The target was a DUF1801 domain-containing protein from Bacteroidota, possibly a single domain of a longer chain. Its site combined strands bearing aromatic and aliphatic side chains with loops rich in lysine and arginine.

Target sequence: MKEGNFYFRQVEPIQSCMLAMRDLILGFSETIEETVKYGSPCFLYLGKPLVYLWIDKKTKAPYFLFVEGRYINHPRLEQGDRKRMKIYAVTPETDINKDEVEEILGLAMEVQLSLNKKKKK

Starting binder, a helical miniprotein of 92 residues: SAEELLREVKELIRAIVESDGPDVNVIELLSELEDLVREYVRLAREGRSRERRERRRRVARRIIEILERLERLPNLDNPRDLIRRIIRILRQ

Co-folded model of the target and the binder:
């Protein structure tokens, strides 16, 4: 499948780094499902996008893109000019800080659960 | 029509993804665009109260704002005609 090949199209060290990012997300909770949206890996929680993985076109640095970042306050998340989403940037030559990313994933899932309960009301 | 809007927006998103590959700002715009189009179609299908017409017009204006931002992005040449067609549908 063309969308399923996103990771294997990347050059090293980007490919290995992004596969580790993927494994970290999927390993965090069995309730997270991987798909492809807008040409990029997309991870769903409660049927809605939780986080995307992408690569900055200029720097070639991989990042996590947290969809509801606006409700997550964490020193490693960058909002920039965005109104909703926030970025956690990764340095491909360095090990990913698993504890830090899992902390943010937990916060993101809590936000999404809270927003889902408001819709069901 | 709502069906025409859905077809054209799906085609626009495919063209953007296939032509340039999205950066982070494009992903956010496309995500917001899809949310707003779903809301517009829902309002169009649920009835014709004055309140719903007014909400639908507000949603349409926000969709047009996003489409105009997409049109201004560098290296986004191919879908300009499609963007303008969608704006025309929303202004009917």
């Amino acid at each position: 499948m063309k969308e399923g090949n996103f990771y294997f199209r990347q050059v090293e060290p980007i490919q290995s780094c992004m596969l580790a990012m993927r494994d970290l997300i999927l390993g965090f909770s069995e309730t997270i499902e991987e798909t492809v949206k807008y040409g990029s890996p997309c991870f769903l929680y409660l049927g809605k996008p939780l986080v995307y993985l992408w690569i900055d076109k200029k720097t070639k640095a991989p990042y996590f893109l947290f969809v509801e970042g606006r409700y997550i306050n964490h020193p490693r998340l960058e909002q920039g000019d965005r109104k909703r989403m926030k970025i956690y940037a990764v340095t491909p030559e360095t090990d990913i800080n698993k504890d830090e990313v899992e902390e943010i994933l937990g916060l993101a899932m809590e936000v999404q659960l809270s927003l889902n309960k408001k819709k069901k009301k | 029509s709502a069906e025409e809007l859905l077809r054209e927006v799906k085609e626009l998103i495919r063209a953007i993804v296939e032509s340039d590959g999205p950066d982070v700002n494009v992903i956010e715009l496309l995500s917001e665009l899809e949310d707003l189009v779903r809301e517009y179609v829902r309002l169009a299908r649920e009835g014709r109260s004055r309140e719903r017409r007014e909400r639908r017009r507000r949603v349409a204006r926000r969709i047009i704002e996003i489409l105009e931002r997409l049109e201004r992005l560098p290296n986004l040449d191919n879908p300009r005609d499609l963007i303008r067609r969608i704006i025309r549908i929303l202004r009917q």

The strands supplied the target's Lys37, Tyr52, Trp54, Tyr63, Leu65 and Ile87, and the loops supplied Tyr38, Lys57 and the stretch from Asp81 to Met85. The binder met them with its first two helices and the connecting loop. No binder was made or assayed, and all structures and binding effects here were computed. Each variant was built by swapping residues in the incumbent, the best binder up to that point, and was compared with it.

The swaps Glu28→His and Leu30→Trp, both in the second helix, gave a much lower predicted affinity. Glu28 had hydrogen-bonded to the backbone of the target's Arg84 and Met85, while Leu30 had rested against the target's Tyr38. The variant could not be placed reliably, so the loss could not be traced to either ring.

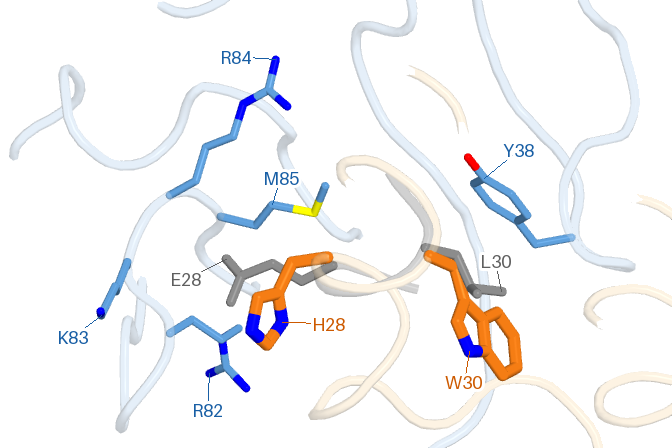
Glu28→His and Leu30→Trp near the target's Tyr38 and Arg82 to Met85, with old side chains gray, new ones orange and target residues blue. Each close-up shows one of several predicted models, with close polar atoms joined by dashes; some don't hold up in repeat predictions, and the text doesn't count them.

With Pro22→Tyr in the loop and Leu30→Met, predicted binding was essentially unchanged. Tyr22 still touched the target's Trp54 and reached Tyr38, though the backbone hydrogen bonds around it were rearranged. Met30 kept its side chain against that same tyrosine, suggesting that a flexible hydrophobic residue could stand in for leucine.

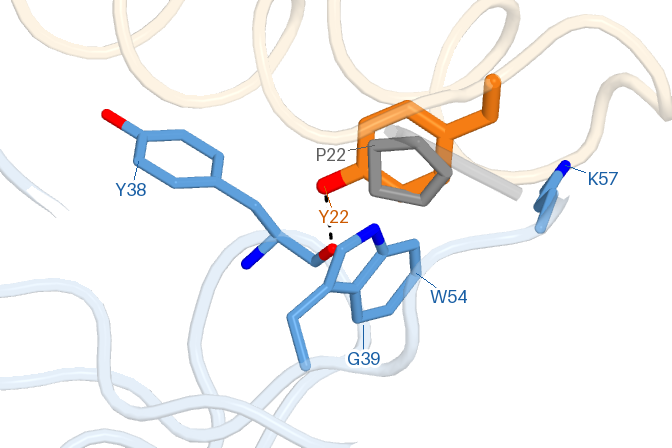
Pro22→Tyr beside the target's Tyr38, Trp54 and Lys57.

Ser31→Thr and Glu32→Asn, in the second helix, were predicted to stabilize the complex, and this variant became the incumbent. Ser31 had only grazed the target, whereas threonine, which adds a methyl group while keeping a hydroxyl, hydrogen-bonded to the target's Tyr52 and leaned on Met85. Asn32 bonded to the target's Arg84, where glutamate had found no lasting partner. Either swap could have supplied the gain.

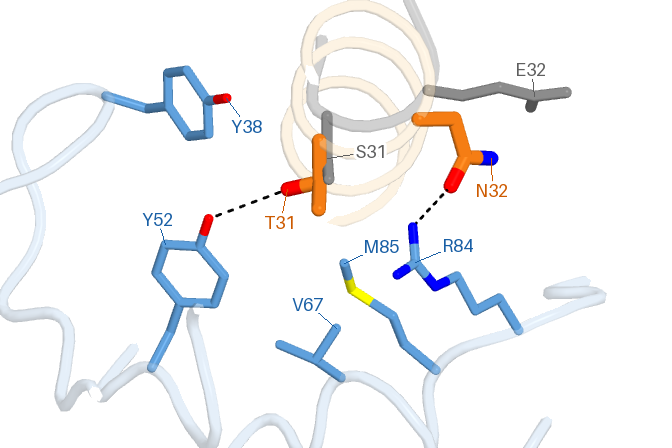
Ser31→Thr and Glu32→Asn with the target's Tyr52, Arg84 and Met85.

The calculation disfavored Asn25→Asp with Glu28→Val. Glu28 had lain along the target's Arg82 to Met85 loop, bonding to the backbone of Lys83 and Arg84. Valine, short and nonpolar, could not replace those bonds and hardly reached the loop. This seemed the likelier cause, since Asp25 gave up only a faint contact with the target's Arg82.

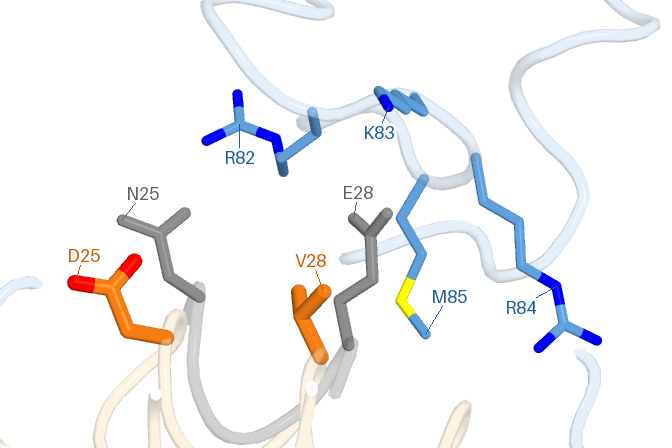
Asn25→Asp and Glu28→Val by the target's Arg82 to Met85 loop.

Ile27→Asn with Leu30→Phe was computed to be strongly unfavorable, and no dependable complex emerged. Ile27 had sat among the target's Tyr52, Trp54 and Leu65. A polar amide would plausibly suit that greasy patch poorly, but the rigid ring at position 30 may also have contributed.

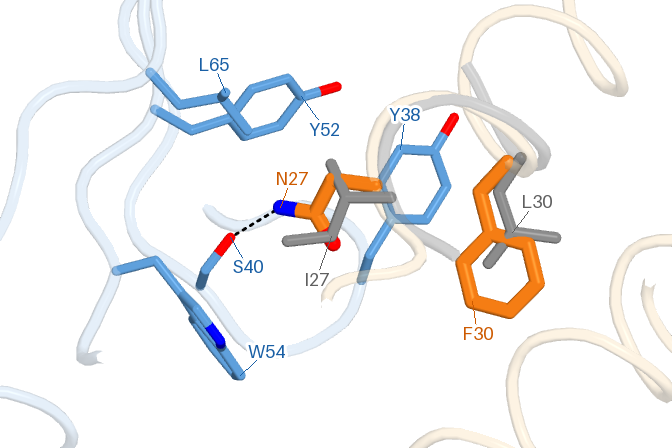
Ile27→Asn and Leu30→Phe with the target's Tyr38, Tyr52, Trp54 and Leu65.

Predicted affinity stayed about level with Ile27→Met and Glu34→Asp. Met27 kept the target's Tyr52 and Leu65 and exchanged Trp54 for Tyr38. The shorter Asp34 lost glutamate's salt bridge to the target's Lys37 and its hydrogen bond to Tyr38. A gain and a loss may have canceled, or both effects may have been small.

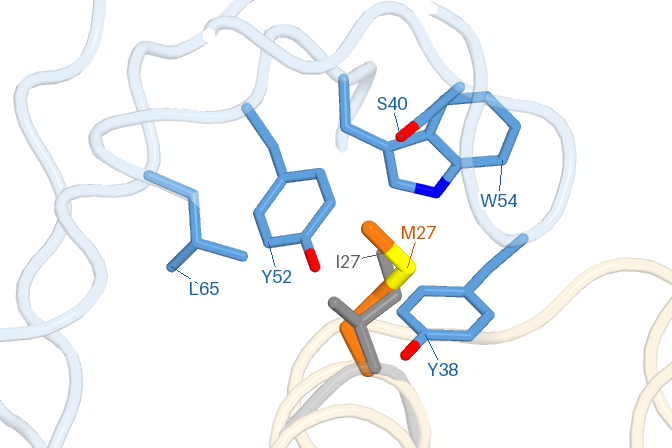
Ile27→Met among the target's Tyr38, Tyr52, Trp54 and Leu65.

Pairing Gly21→Pro with Ile27→Met improved predicted binding, and both were carried forward. Met27 made the same contacts as in the preceding variant, now with Glu34 intact. Pro21 kept glycine's backbone hydrogen bond to the target's Lys57, while the binder's Asp20 traded its backbone bond to that lysine for a salt bridge. Proline may have stiffened the loop usefully, although neither swap was tried alone.

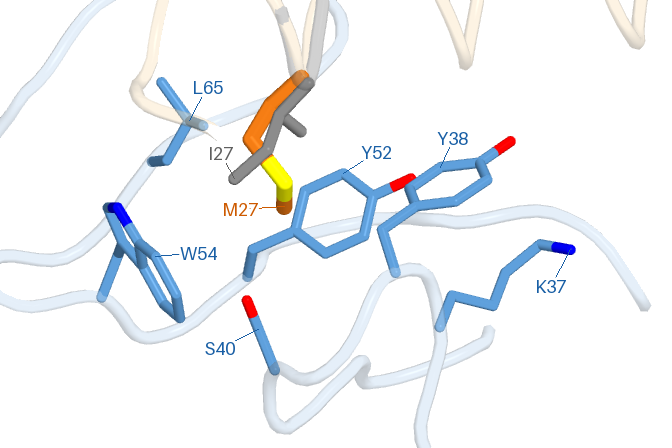
Ile27→Met with the target's Tyr38, Tyr52, Trp54 and Leu65.

Ile16→Val and Val24→Ala gave a higher predicted affinity and a new incumbent. Position 16, in the first helix, had no persistent contact before or after. Ala24, near the start of the second helix, retained the target's Tyr63, Leu65 and Arg82 and added Ile87, while the binder's Asn25 gained hydrogen bonds to the target's Asp81 and Arg82. The smaller side chain perhaps let the helix settle closer.

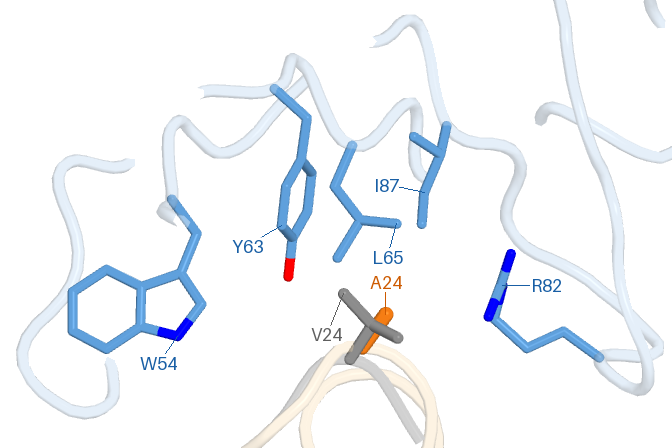
Val24→Ala facing the target's Tyr63, Leu65, Arg82 and Ile87.

Leu43→Val and Leu82→Ile left predicted binding where it was. These conservative swaps, in the binder's second and fourth helices, lay outside the interface both before and after.

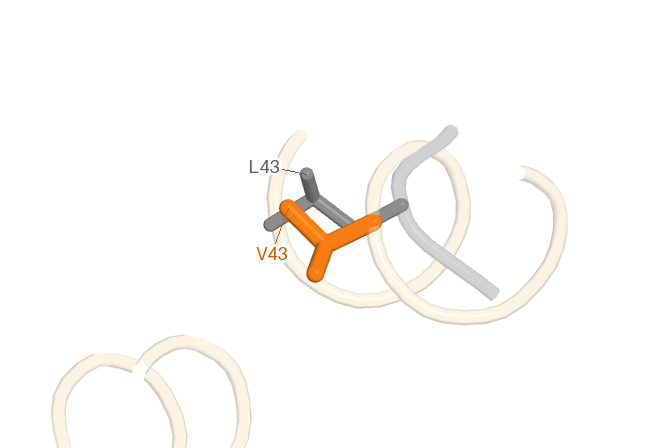
Leu43→Val, with no target residue near enough to be drawn.

Pro22→Leu with Gln92→Asn was computed to be roughly neutral. Leu22 preserved the backbone hydrogen bond to the target's Trp54 and added contact with Tyr38, but the binder's Asp20 lost its salt bridge, possibly offsetting that addition. Position 92, at the chain's end, stayed clear of the target.

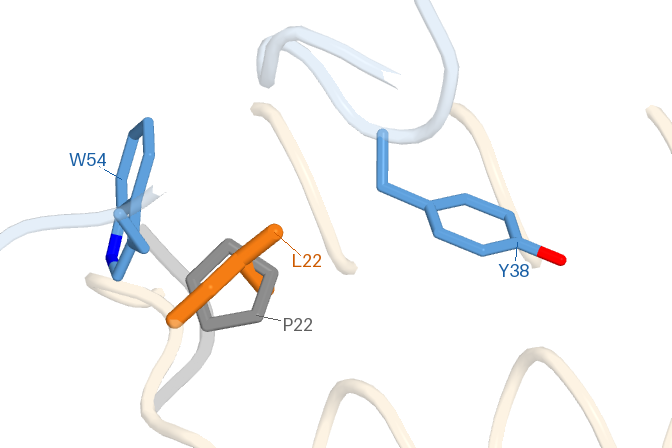
Pro22→Leu beside the target's Tyr38 and Trp54.

Glu34→Arg and Arg42→Lys, both in the second helix, were predicted to destabilize the complex. Arg34 still lay against the target's Tyr38 but no longer hydrogen-bonded to it, and a positive charge now faced Lys37 where a salt bridge had been. Since position 42 did not engage the target, repulsion was the natural reading, consistent with the milder result when aspartate had merely fallen short.

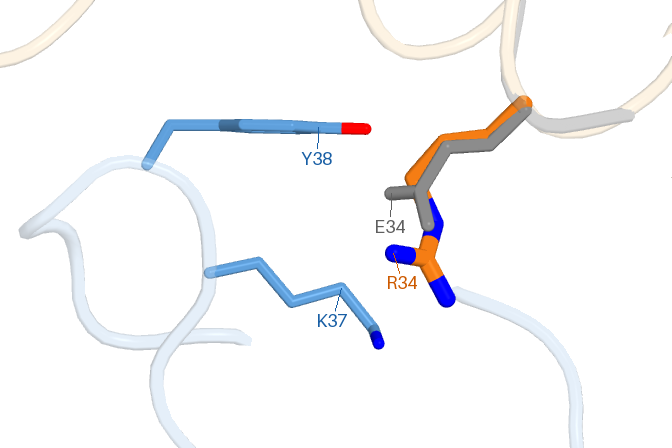
Glu34→Arg next to the target's Lys37 and Tyr38.

Predicted binding was reduced by Pro22→Phe with Asn32→Asp. Phe22 touched the target's Tyr38 and Trp54 but lacked proline's backbone hydrogen bond, and Asp32 formed a salt bridge with the target's Arg84. The contacts did not clearly explain the decline, particularly as a variant with tyrosine at position 22 had been tolerated.

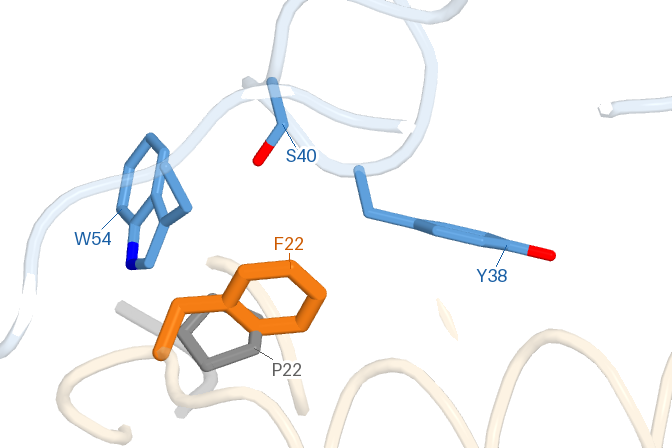
Pro22→Phe with the target's Tyr38 and Trp54.

The calculation strongly disfavored Asp23→Glu with Asn32→Ala. The longer Glu23, in the loop, made a new salt bridge to the target's Lys57. Ala32, however, could not hydrogen-bond to the target's Arg84, and the binder's Asn25 let go of the target's Asp81. These losses may have mattered, and an added ion pair was evidently no guarantee of a better predicted complex.

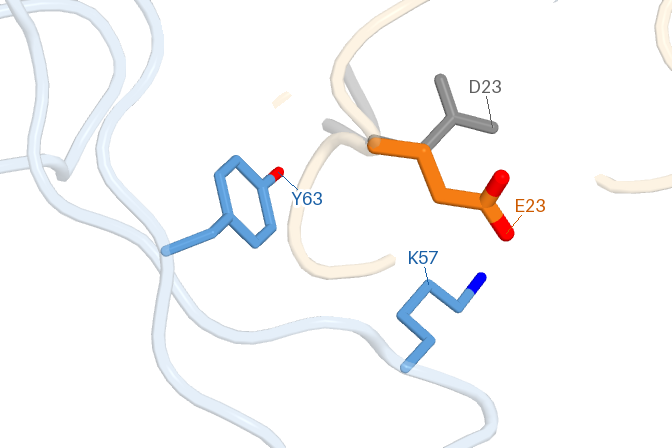
Asp23→Glu near the target's Lys57 and Tyr63.

For Ile13→Met with Glu28→Ala, predicted affinity was far lower. Ala28 kept contact with the target's Met85 but lost all of glutamate's hydrogen bonds to the loop backbone. Met13, in the first helix, scarcely reached the target's Tyr38, which isoleucine had pressed against, and the binder's Arg38 came close to the like-charged Lys37 of the target. Both ends of the interface thus appeared to loosen.

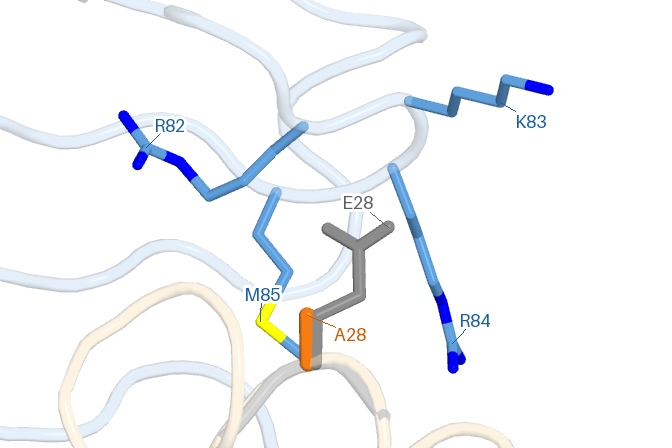
Glu28→Ala by the target's Arg82 to Met85 loop.

Glu28→Asp and Leu30→Tyr were predicted to destabilize the complex severely. Asp28 retained the bonds to the target's loop backbone, and Tyr30 stayed against the target's Tyr38. The visible damage lay nearby: the binder's Asn25 and Thr31 lost their bonds to the target's Asp81 and Tyr52, respectively, and the binder's Arg38 again approached Lys37. A shorter acid and a bulkier ring may have shifted the helix.

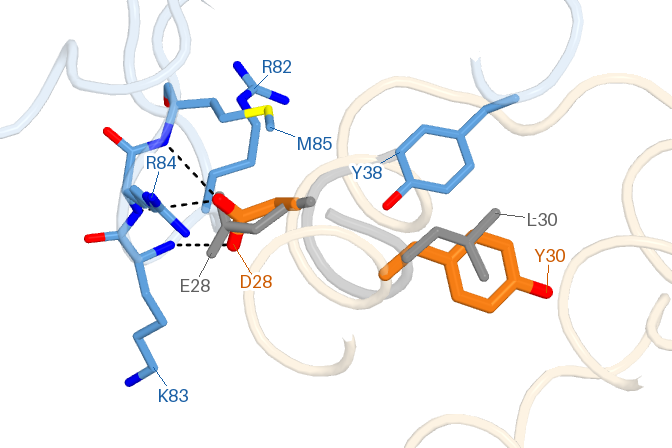
Glu28→Asp and Leu30→Tyr with the target's Tyr38 and Arg82 to Met85.

Pro22→Trp with Ala24→Lys was computed to be highly unfavorable and yielded no trustworthy binding geometry. Ala24 had fitted against the target's Tyr63, Leu65, Arg82 and Ile87, where a long cation would probably be crowded and repelled by the arginine. The bulky tryptophan could also have disturbed the binder's loop.

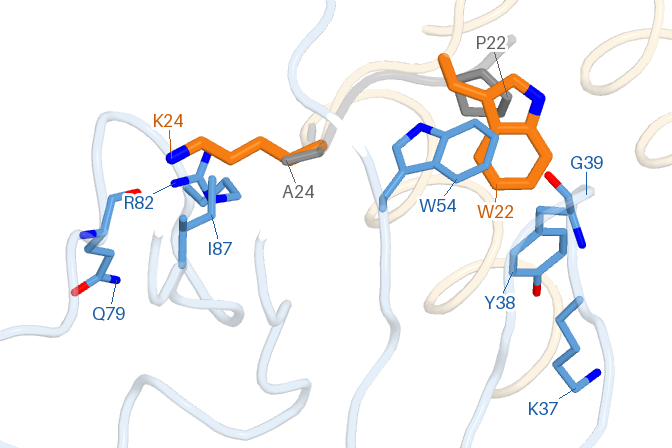
Pro22→Trp and Ala24→Lys, laid onto the earlier design's pose, near the target's Tyr38, Trp54, Arg82 and Ile87.

Predicted binding was sharply reduced with Pro22→Gly and Leu30→Ala. Gly22 made its backbone hydrogen bond to the target's Tyr63 instead of Trp54, suggesting a rearranged loop. Ala30 hardly reached the target's Tyr38, and the binder's Glu34 no longer rested on that ring. Greater flexibility and poorer hydrophobic cover were both plausible causes.

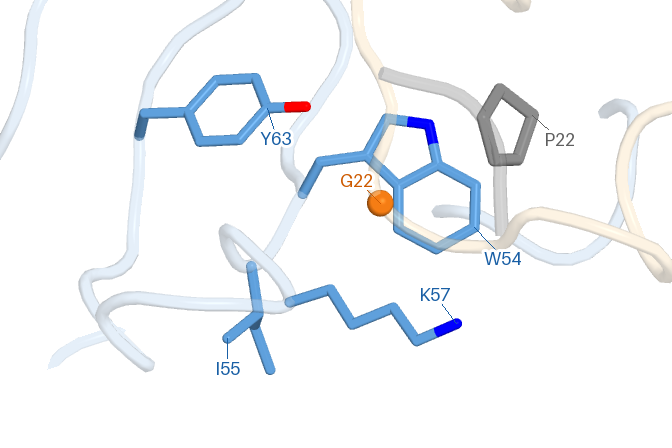
Pro22→Gly, with the old binder laid onto the new pose, near the target's Trp54, Lys57 and Tyr63.

A much lower predicted affinity followed Glu28→Tyr and Asn32→Gln, and the variant's position on the target was uncertain. Both original residues had hydrogen-bonded to the target's Arg84, glutamate through the arginine's backbone. An aromatic ring seemed a poor substitute for that carboxylate, though the longer amide could not be excluded as a cause.

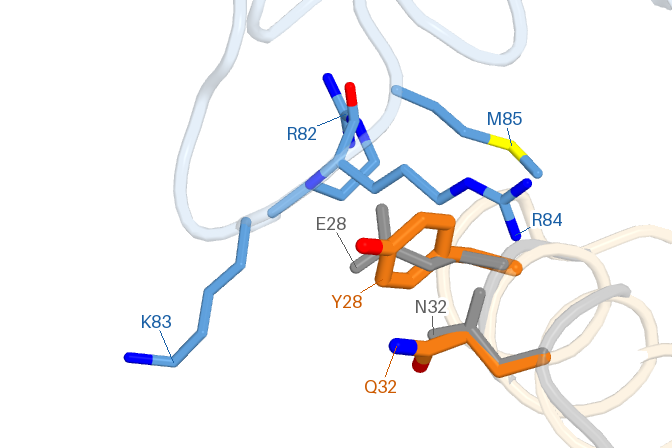
Glu28→Tyr and Asn32→Gln, laid onto the earlier design's pose, by the target's Arg82 to Met85.

Leu30→Tyr with Arg55→Gln was disfavored by the calculation. Tyr30 kept leucine's contacts with the target's Tyr38, but once more the binder's Arg38 drew near the target's Lys37. As position 55, in the third helix, lay off the interface, tyrosine was the likelier liability. The steeper loss when it had accompanied Asp28 suggested that the shortened acid carried a cost of its own.

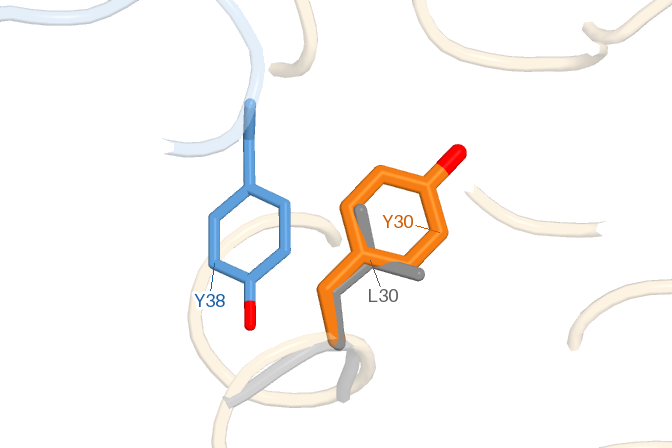
Leu30→Tyr against the target's Tyr38.

The best design was therefore the incumbent carrying Ile16→Val, Gly21→Pro, Val24→Ala, Ile27→Met, Ser31→Thr and Glu32→Asn. Its predicted affinity was far higher than that of the starting binder, and its interface was modelled with confidence.

Final sequence: SAEELLREVKELIRAVVESDPPDANVMELLTNLEDLVREYVRLAREGRSRERRERRRRVARRIIEILERLERLPNLDNPRDLIRRIIRILRQ

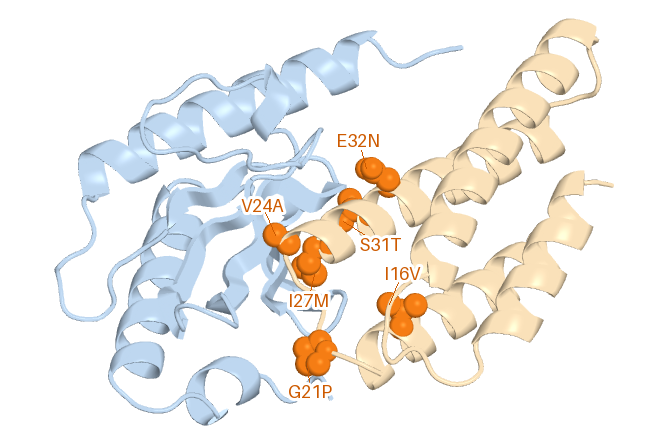
The final complex, with the target pale blue, the binder pale orange and side chains that differ from the start as orange spheres.

Because the swaps came in pairs, the preferences of single positions remained inferences. The predictions favored a binder whose second helix carried most of the interface, with a small alanine at 24 against the target's Tyr63, Leu65 and Ile87, and a hydrophobic residue such as methionine at 27 over Tyr52 and Leu65. The target's Tyr38 was best covered by aliphatic side chains, namely the binder's Ile13, Val17, Met27 and Leu30. Prolines at 21 and 22 suited the loop, although position 22 tolerated some alternatives.

Around this core, the predictions favored polar groups of the right reach. Glutamate at 28 held the backbone of the target's Lys83 to Met85, and every variant that replaced it had lower predicted affinity. Asn25 paired with the target's Asp81 and Arg82, Thr31 with Tyr52, and Asn32 with Arg84, while the binder's Asp20, Glu34 and Asp35 met the target's Lys57, Lys37 and Arg84, respectively. The calculations argued against a positive charge at 24 or 34, a polar residue at 27, an aromatic ring or alanine at 30, and giving up either Glu28 or Asn32.